Substitutions in an antibody Fv modelled against a tRNA-binding protein

A phenylalanine beside a loop proline marked the binding site on the tRNA-binding protein of Allomuricauda aquimarina. The surrounding surface was mostly strand and mixed charged with nonpolar side chains. All complexes described here were computer models, and all binding outcomes were predicted from them rather than measured.

Target sequence: MLIPTFGVQLIYRMEQSEQEKLNWSEFMKVEMRVGTIISAEKFKEVRNPAYKMIVDFGPFGTRKTSAQITKLYTPEELVGKQVIAVLNFPPKQIATIMSECLVMGCVGDEKEVTLI

Starting Fv: VH: QVQLQQSGPELVRPGVSVKISCKGSGYTITDYFMHWVKQSHAKSLEWIGVFLPETGYANYNQKFKGRATMTVDKSSSTAYMELARLTSEDSAIYYCARGPDATRSDRLMAYWGQGTSVTVSS VL: DIVLTQSPASLAVSLGQRATISCRASESLSYDGRNFMNWFQQKPGQPPKLLISAATKLQSGVPARFIGSGSGTDFSLNIHPVEEDDTAMYFCQQTYTRPLTFGGGTKLEIK

Folding the sequences together gives this model.
Amino acid sequence: MLIPTFGVQLIYRMEQSEQEKLNWSEFMKVEMRVGTIISAEKFKEVRNPAYKMIVDFGPFGTRKTSAQITKLYTPEELVGKQVIAVLNFPPKQIATIMSECLVMGCVGDEKEVTLI
Amino acid sequence: QVQLQQSGPELVRPGVSVKISCKGSGYTITDYFMHWVKQSHAKSLEWIGVFLPETGYANYNQKFKGRATMTVDKSSSTAYMELARLTSEDSAIYYCARGPDATRSDRLMAYWGQGTSVTVSS
Amino acid sequence: DIVLTQSPASLAVSLGQRATISCRASESLSYDGRNFMNWFQQKPGQPPKLLISAATKLQSGVPARFIGSGSGTDFSLNIHPVEEDDTAMYFCQQTYTRPLTFGGGTKLEIK
């Protein structure tokens, strides 16, 4: 069981019931934007391996976050990479940083996370 | 309760550098972007750049890149802006500024220091 | 860089009347339903004070008689009714692109 982090929580594998479907208004409540990672480094203060990152969303500002994406990515690979993130969650304190967005990824086998 | 206290007036000769301090209190200086703004005599406001103390990330206005250097001393909660190779056009009031509590945006300036007057005269 | 042109450069208004300050941007400051324009007030000897963000969002502690409006390239700050305490310089600022830029300022005096 993975402990959710604010930065990589959006991937949700949900068994779609025949009785309940997502509607457009629910989807539109999620503010997703493209950002460019401008800094990434090991997040030493947390128990699970993670990076703390800074992501630039252009006019919507630059935000700090963390993500448990250490299995498939190095910090050097991450800088300059474009990602999709959710911007309208409340900020969350994660160890020493105030996380301000959720970088989206797909969880694969063995807790591997592929960035969208 | 957030306060930004800047260093006092500077009178310097052309060609030297000046280093202005901005001490932050009432918050953790490493959690927020810090802006620096120049106000030349009589009006004009110019954004010098923005700096994140925790990581050393900086974005400078191209006009000041190579002459302005933004730094921090985390232990004293003090940010610095150094401007090199001063000319009379650099005579101005220099401000530090921080964004509002609710965002962590590097685009808003809600709390301002009192300003530091720099006079460059030969 | 995005150039902001304020008008008028100075303006004198009687107590209780309306003051209107315009700011025109060299490029649109509107994107995805948001306006990346701020207004500042600066009284003599003081740093700038943020009044309005996002073109219309009044900052905490700022009186409701300050009203921001506009979109695209054309924005305005209205002050009604004008009070003696409103004697100041007023600046618009764009936050759409770096470098962040300011208008040249408008001096408001009370007659």

Numbering runs sequentially along each chain. The prefixes H: and L: mark the binder's heavy and light chains, and unprefixed residues belong to the target. Each round altered the reference, the best design up to that point, and was compared with it.

Round 1. The substitutions were H:p.Phe33Tyr/H:p.Arg107Ile. H:Phe33 in CDR-H1 had rested against Thr62, while H:Arg107 in CDR-H3 had hydrogen-bonded to the Gly58 backbone and lain against Pro59. Relative to the reference, predicted binding deteriorated sharply, and the variant could not be placed reliably. Isoleucine cannot make that side-chain hydrogen bond, but the added tyrosine hydroxyl may also have contributed.

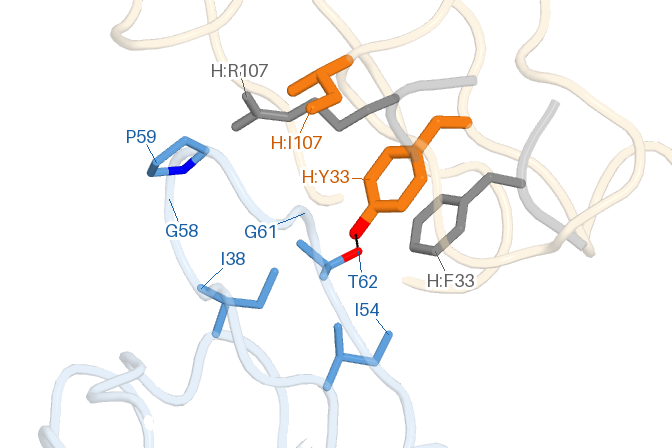
H:p.Phe33Tyr/H:p.Arg107Ile near Gly58, Pro59 and Thr62, with old side chains gray, new ones orange and target residues blue. Throughout, dashed lines are the polar contacts of just the one model drawn; only those that persist from model to model count as bonds in the text.

Round 2. H:p.Arg107Phe/L:p.Thr95Ala replaced the same arginine and a CDR-L3 threonine that had only grazed Pro59. Predicted affinity stood far below that of the reference, with no dependable binding geometry. The arginine had the larger role at the interface and was the likelier cause, although the pairing left this unresolved.

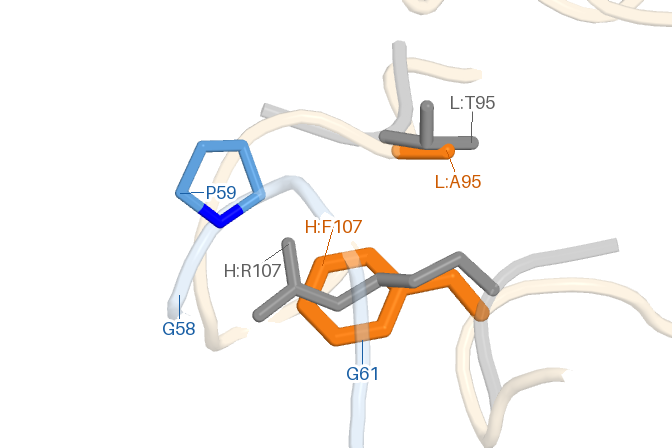
H:p.Arg107Phe/L:p.Thr95Ala with Gly58, Pro59 and Gly61.

Round 3. H:p.Leu52Ala/L:p.Phe36Met changed a CDR-H2 leucine lying against Ile54 and Lys64, and a CDR-L1 phenylalanine covering Pro59 and Phe60. Computed binding came out much weaker than for the reference, and the new contacts could not be assigned. Alanine offers less nonpolar surface and methionine lacks a flat ring, so either could have loosened the fit.

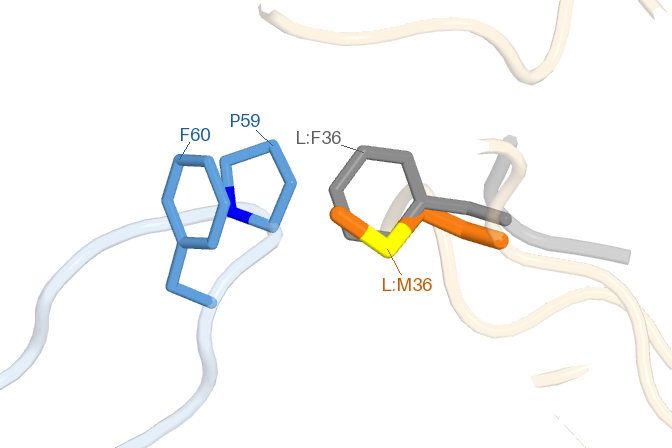
L:p.Phe36Met beside Pro59 and Phe60.

Round 4. L:p.Arg34Lys/L:p.Phe36His altered two CDR-L1 residues. L:Arg34 had formed a salt bridge with Glu31 and leaned on Phe60, close to the like-charged Arg33; L:Phe36 had covered Pro59 and Phe60. The modelled binder held the target far less firmly and found no convincing orientation. Lysine kept the charge and histidine kept a ring, but the flat guanidinium or the nonpolar phenyl surface may have been needed.

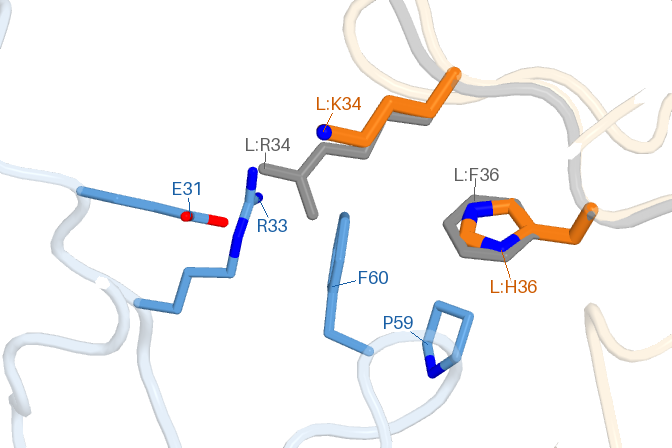
L:p.Arg34Lys/L:p.Phe36His, overlaid on the earlier design's pose, with Glu31, Arg33, Pro59 and Phe60.

Round 5. H:p.Arg104Lys replaced a CDR-H3 arginine that had contacted Met98 and engaged Glu100 through packing, a backbone hydrogen bond and a salt bridge. The complex was predicted to be about as stable as before, and the reference was kept. The lysine only brushed Arg63 and Glu100, and H:Glu54 lost its salt bridge to Lys52, while H:Thr103 settled against Glu100. The arginine's contacts therefore appeared dispensable or readily compensated.

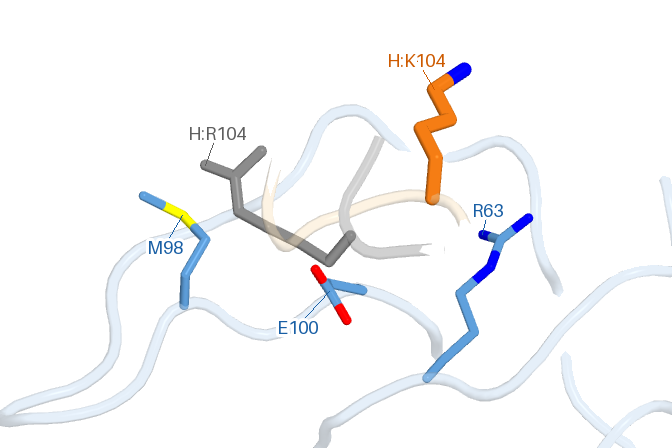
H:p.Arg104Lys with Arg63, Met98 and Glu100.

Round 6. H:p.Arg107Ser, made alone, shortened the side chain that had reached Pro59 and the Gly58 backbone. Following it, the binder was predicted to bind far more weakly, and no trustworthy placement emerged. Changing this position was thus sufficient for a large loss, plausibly because serine was too short to reach the backbone or cover the proline.

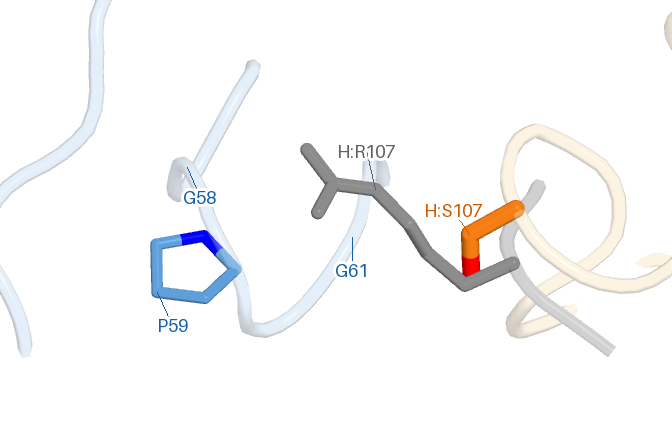
H:p.Arg107Ser with Gly58, Pro59 and Gly61.

Round 7. H:p.Arg107Asn/L:p.Tyr31Leu combined another replacement of this arginine with one of a CDR-L1 tyrosine that had rested on Phe60. Predicted binding persisted roughly unchanged, and the reference stayed. Leucine still met Phe60, but asparagine merely skimmed Gly58 and Pro59. H:Glu54 lost its salt bridge to Lys52, and L:Arg98 its hydrogen bond to Thr62. The contacts did not explain why the arginine could be spared here; the amide may have been tolerated, or the leucine may have offset a loss.

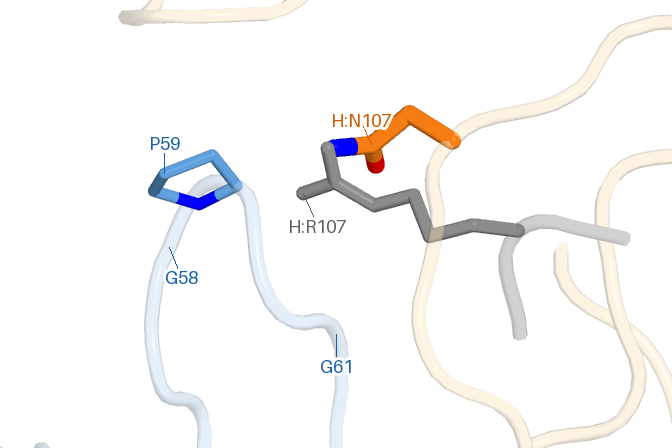
H:p.Arg107Asn with Gly58, Pro59 and Gly61.

Round 8. H:p.Arg107Tyr/L:p.Arg34Gln removed both the arginine bonded to the Gly58 backbone and the one paired with Glu31 beside Phe60. Expected affinity fell well below that of the reference, and the orientation became uncertain. Glutamine cannot form a salt bridge, and tyrosine may have fitted poorly against Gly58 and Pro59, but their effects could not be separated.

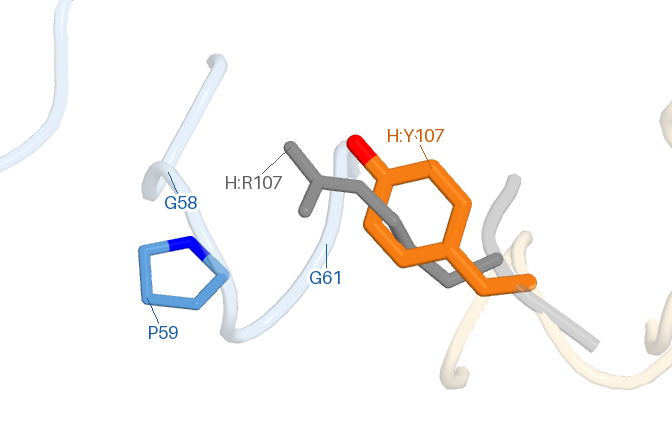
H:p.Arg107Tyr, overlaid on the earlier design's pose, with Gly58, Pro59 and Gly61.

Round 9. H:p.Asp106Trp/L:p.Tyr96Leu replaced a CDR-H3 aspartate, hydrogen-bonded to the backbone and side chain of Thr62, and a CDR-L3 tyrosine lying on Pro59. Computed binding came out about equal to the reference, which was retained. Tryptophan covered Gly61 and Thr62, leucine stayed on Pro59, and the binder shifted. H:Thr103 formed a backbone-to-backbone hydrogen bond with Thr62, H:Thr55 reached Ser39, and H:Arg104 approached the like-charged Arg63. Meanwhile H:Leu52 left Ile54 and Lys64, and H:Glu54 parted from Lys52. Gains and losses apparently balanced.

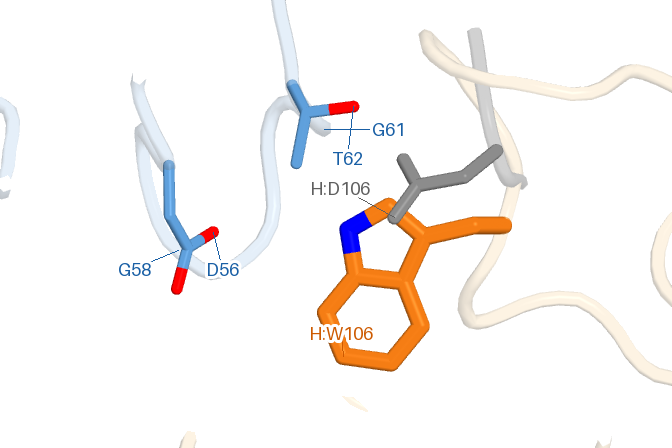
H:p.Asp106Trp with Asp56, Gly58, Gly61 and Thr62.

Round 10. L:p.Phe36Tyr added a hydroxyl to the ring covering Pro59 and Phe60. The modelled binder held the target much less firmly and had no well-defined position. Together with the methionine and histidine variants, this isolated change suggested a snug, nonpolar spot suited to an unsubstituted phenyl ring.

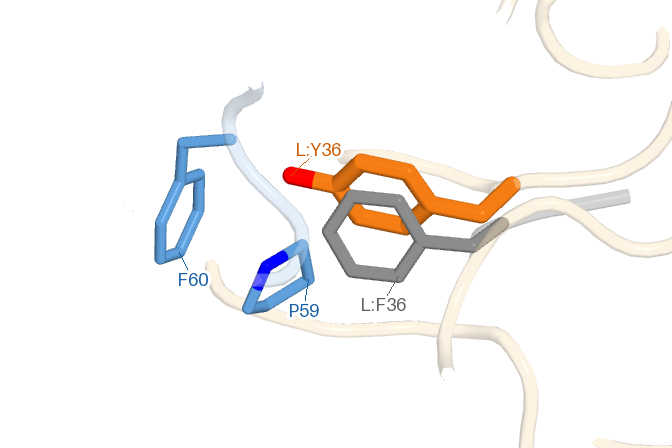
L:p.Phe36Tyr beside Pro59 and Phe60.

Round 11. H:p.Ser105Arg enlarged a CDR-H3 residue that had made only glancing contact with Gly61 and Thr62. The complex was predicted to be less stable, and its geometry was unreliable. The bulk or added charge may have disturbed a loop already carrying H:Arg104 and H:Arg107, though no contacts were available to confirm this.

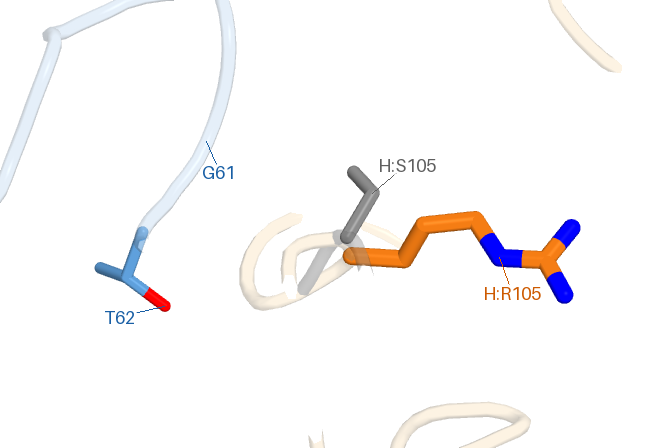
H:p.Ser105Arg near Gly61 and Thr62.

Round 12. H:p.Asp106Thr/L:p.Tyr31Leu replaced the aspartate bonded to Thr62 and the tyrosine on Phe60. Following these substitutions, the binder was predicted to bind more strongly, and it became the reference. Leucine kept the Phe60 contact, while threonine only grazed Gly61 and Thr62. The binder shifted, with the same surrounding gains and losses as in round 9, including the new backbone bond between H:Thr103 and Thr62. Both rounds had removed the aspartate, which may have freed Thr62 for this pairing. The improvement could not be assigned to either substitution alone.

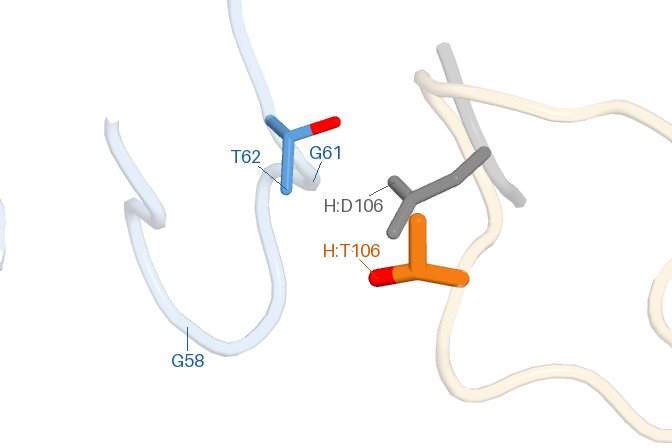
H:p.Asp106Thr with Gly58, Gly61 and Thr62.

Round 13. H:p.Thr106Tyr replaced the newly introduced threonine, which had scarcely reached Gly61 and Thr62. Predicted binding improved, and the variant was carried forward. The tyrosine lay against both residues, H:Thr103 strengthened its hydrogen-bond network with Thr62, H:Arg107 regained its bond to the Gly58 backbone, and L:Tyr96 returned to Pro59. Glycine leaves the backbone accessible to a flat ring, which probably steadied the neighbouring contacts. Tryptophan had covered the same spot without a net gain, but in a different background.

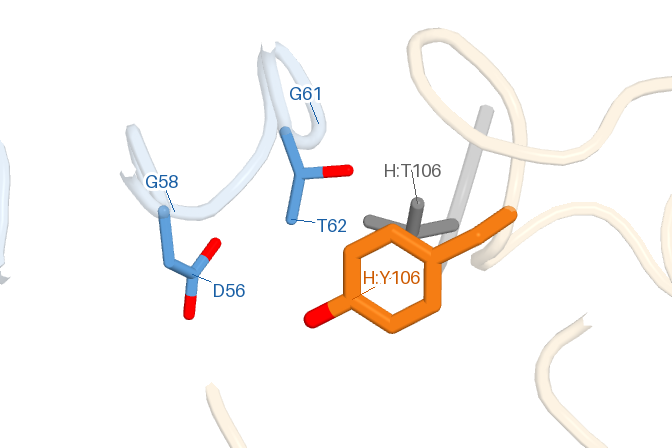
H:p.Thr106Tyr with Asp56, Gly58, Gly61 and Thr62.

Round 14. H:p.Thr103Ser removed a methyl group from the CDR-H3 residue hydrogen-bonded to Thr62. Computed affinity stood about level with that of the reference, so threonine was kept. Serine preserved the backbone-to-backbone bond, though not the additional bonding to Thr62. H:Tyr106 gained packing and a hydrogen bond with Asp56, while L:Arg98 lost its salt bridge to that residue. The main chain seemed to matter more here than the methyl group.

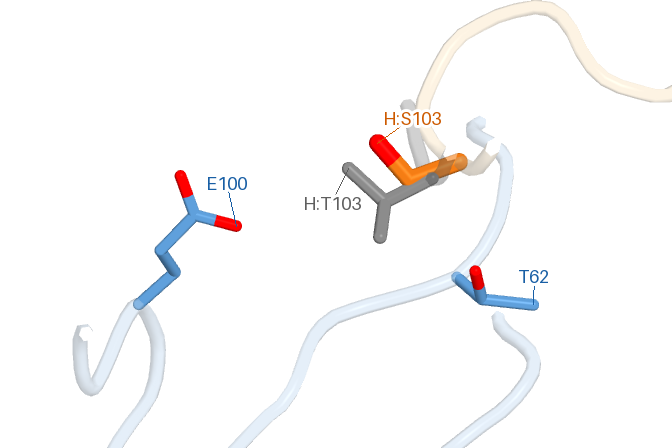
H:p.Thr103Ser with Thr62 and Glu100.

Round 15. H:p.Thr55Ile/L:p.Thr97Lys changed a CDR-H2 threonine resting on Ser39 and a CDR-L3 threonine with no persistent target contact. Predicted binding came out stronger, and the variant became the reference. Isoleucine spread across Ile38, Ser39 and Ile54, the lysine remained without a steady partner, and L:Arg34 recovered its salt bridge to Glu31. Added nonpolar contact with the target's isoleucines was the most direct explanation, although an indirect effect of the lysine was not excluded.

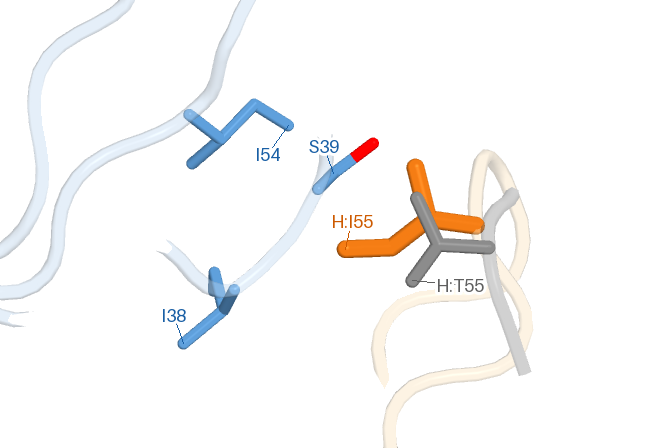
H:p.Thr55Ile with Ile38, Ser39 and Ile54.

The best design overall was that of round 15, which differed from the start by H:p.Thr55Ile/H:p.Asp106Tyr/L:p.Tyr31Leu/L:p.Thr97Lys. It was predicted to bind far better than the starting Fv, with moderate confidence in the modelled interface.

Final Fv: VH: QVQLQQSGPELVRPGVSVKISCKGSGYTITDYFMHWVKQSHAKSLEWIGVFLPEIGYANYNQKFKGRATMTVDKSSSTAYMELARLTSEDSAIYYCARGPDATRSYRLMAYWGQGTSVTVSS VL: DIVLTQSPASLAVSLGQRATISCRASESLSLDGRNFMNWFQQKPGQPPKLLISAATKLQSGVPARFIGSGSGTDFSLNIHPVEEDDTAMYFCQQTYKRPLTFGGGTKLEIK

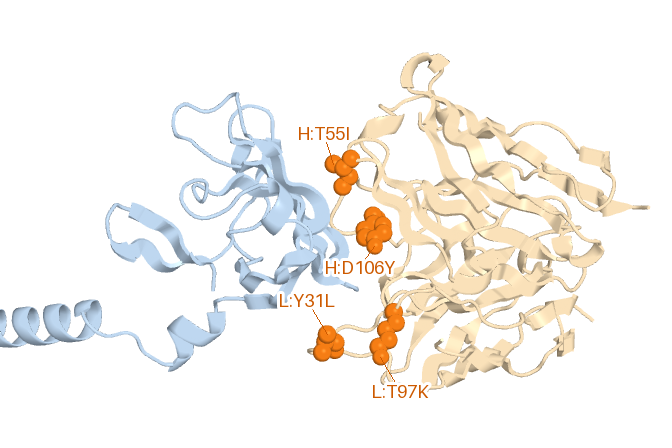
The whole final complex, with the target pale blue, the binder pale orange and side chains differing from the start as orange spheres.

The predictions favored a binder centred on Gly58 through Thr62. Pro59 and Phe60 were best covered by phenylalanine at L:36, supported by leucine at L:31 and tyrosine at L:96. Arginine was favored at H:107 to reach the Gly58 backbone, and tyrosine at H:106 to lie over Gly61 and Thr62. Threonine or serine at H:103 supplied backbone pairing with Thr62, which H:Phe33 also contacted. The Ile38 and Ile54 patch appeared to suit a branched nonpolar side chain at H:55.

Around this centre, the preferred model paired L:Arg34 with Glu31, L:Asp32 with Arg33, L:Arg98 with Asp56, H:Glu54 with Lys64 and H:Arg104 with Glu100, although lysine had been tolerated at H:104. The predictions argued against even a conservative change at L:36, against arginine at H:105, and against serine at H:107. Nonpolar or aromatic replacements at H:107 and changes at L:34 also fared poorly, but were examined only alongside other substitutions.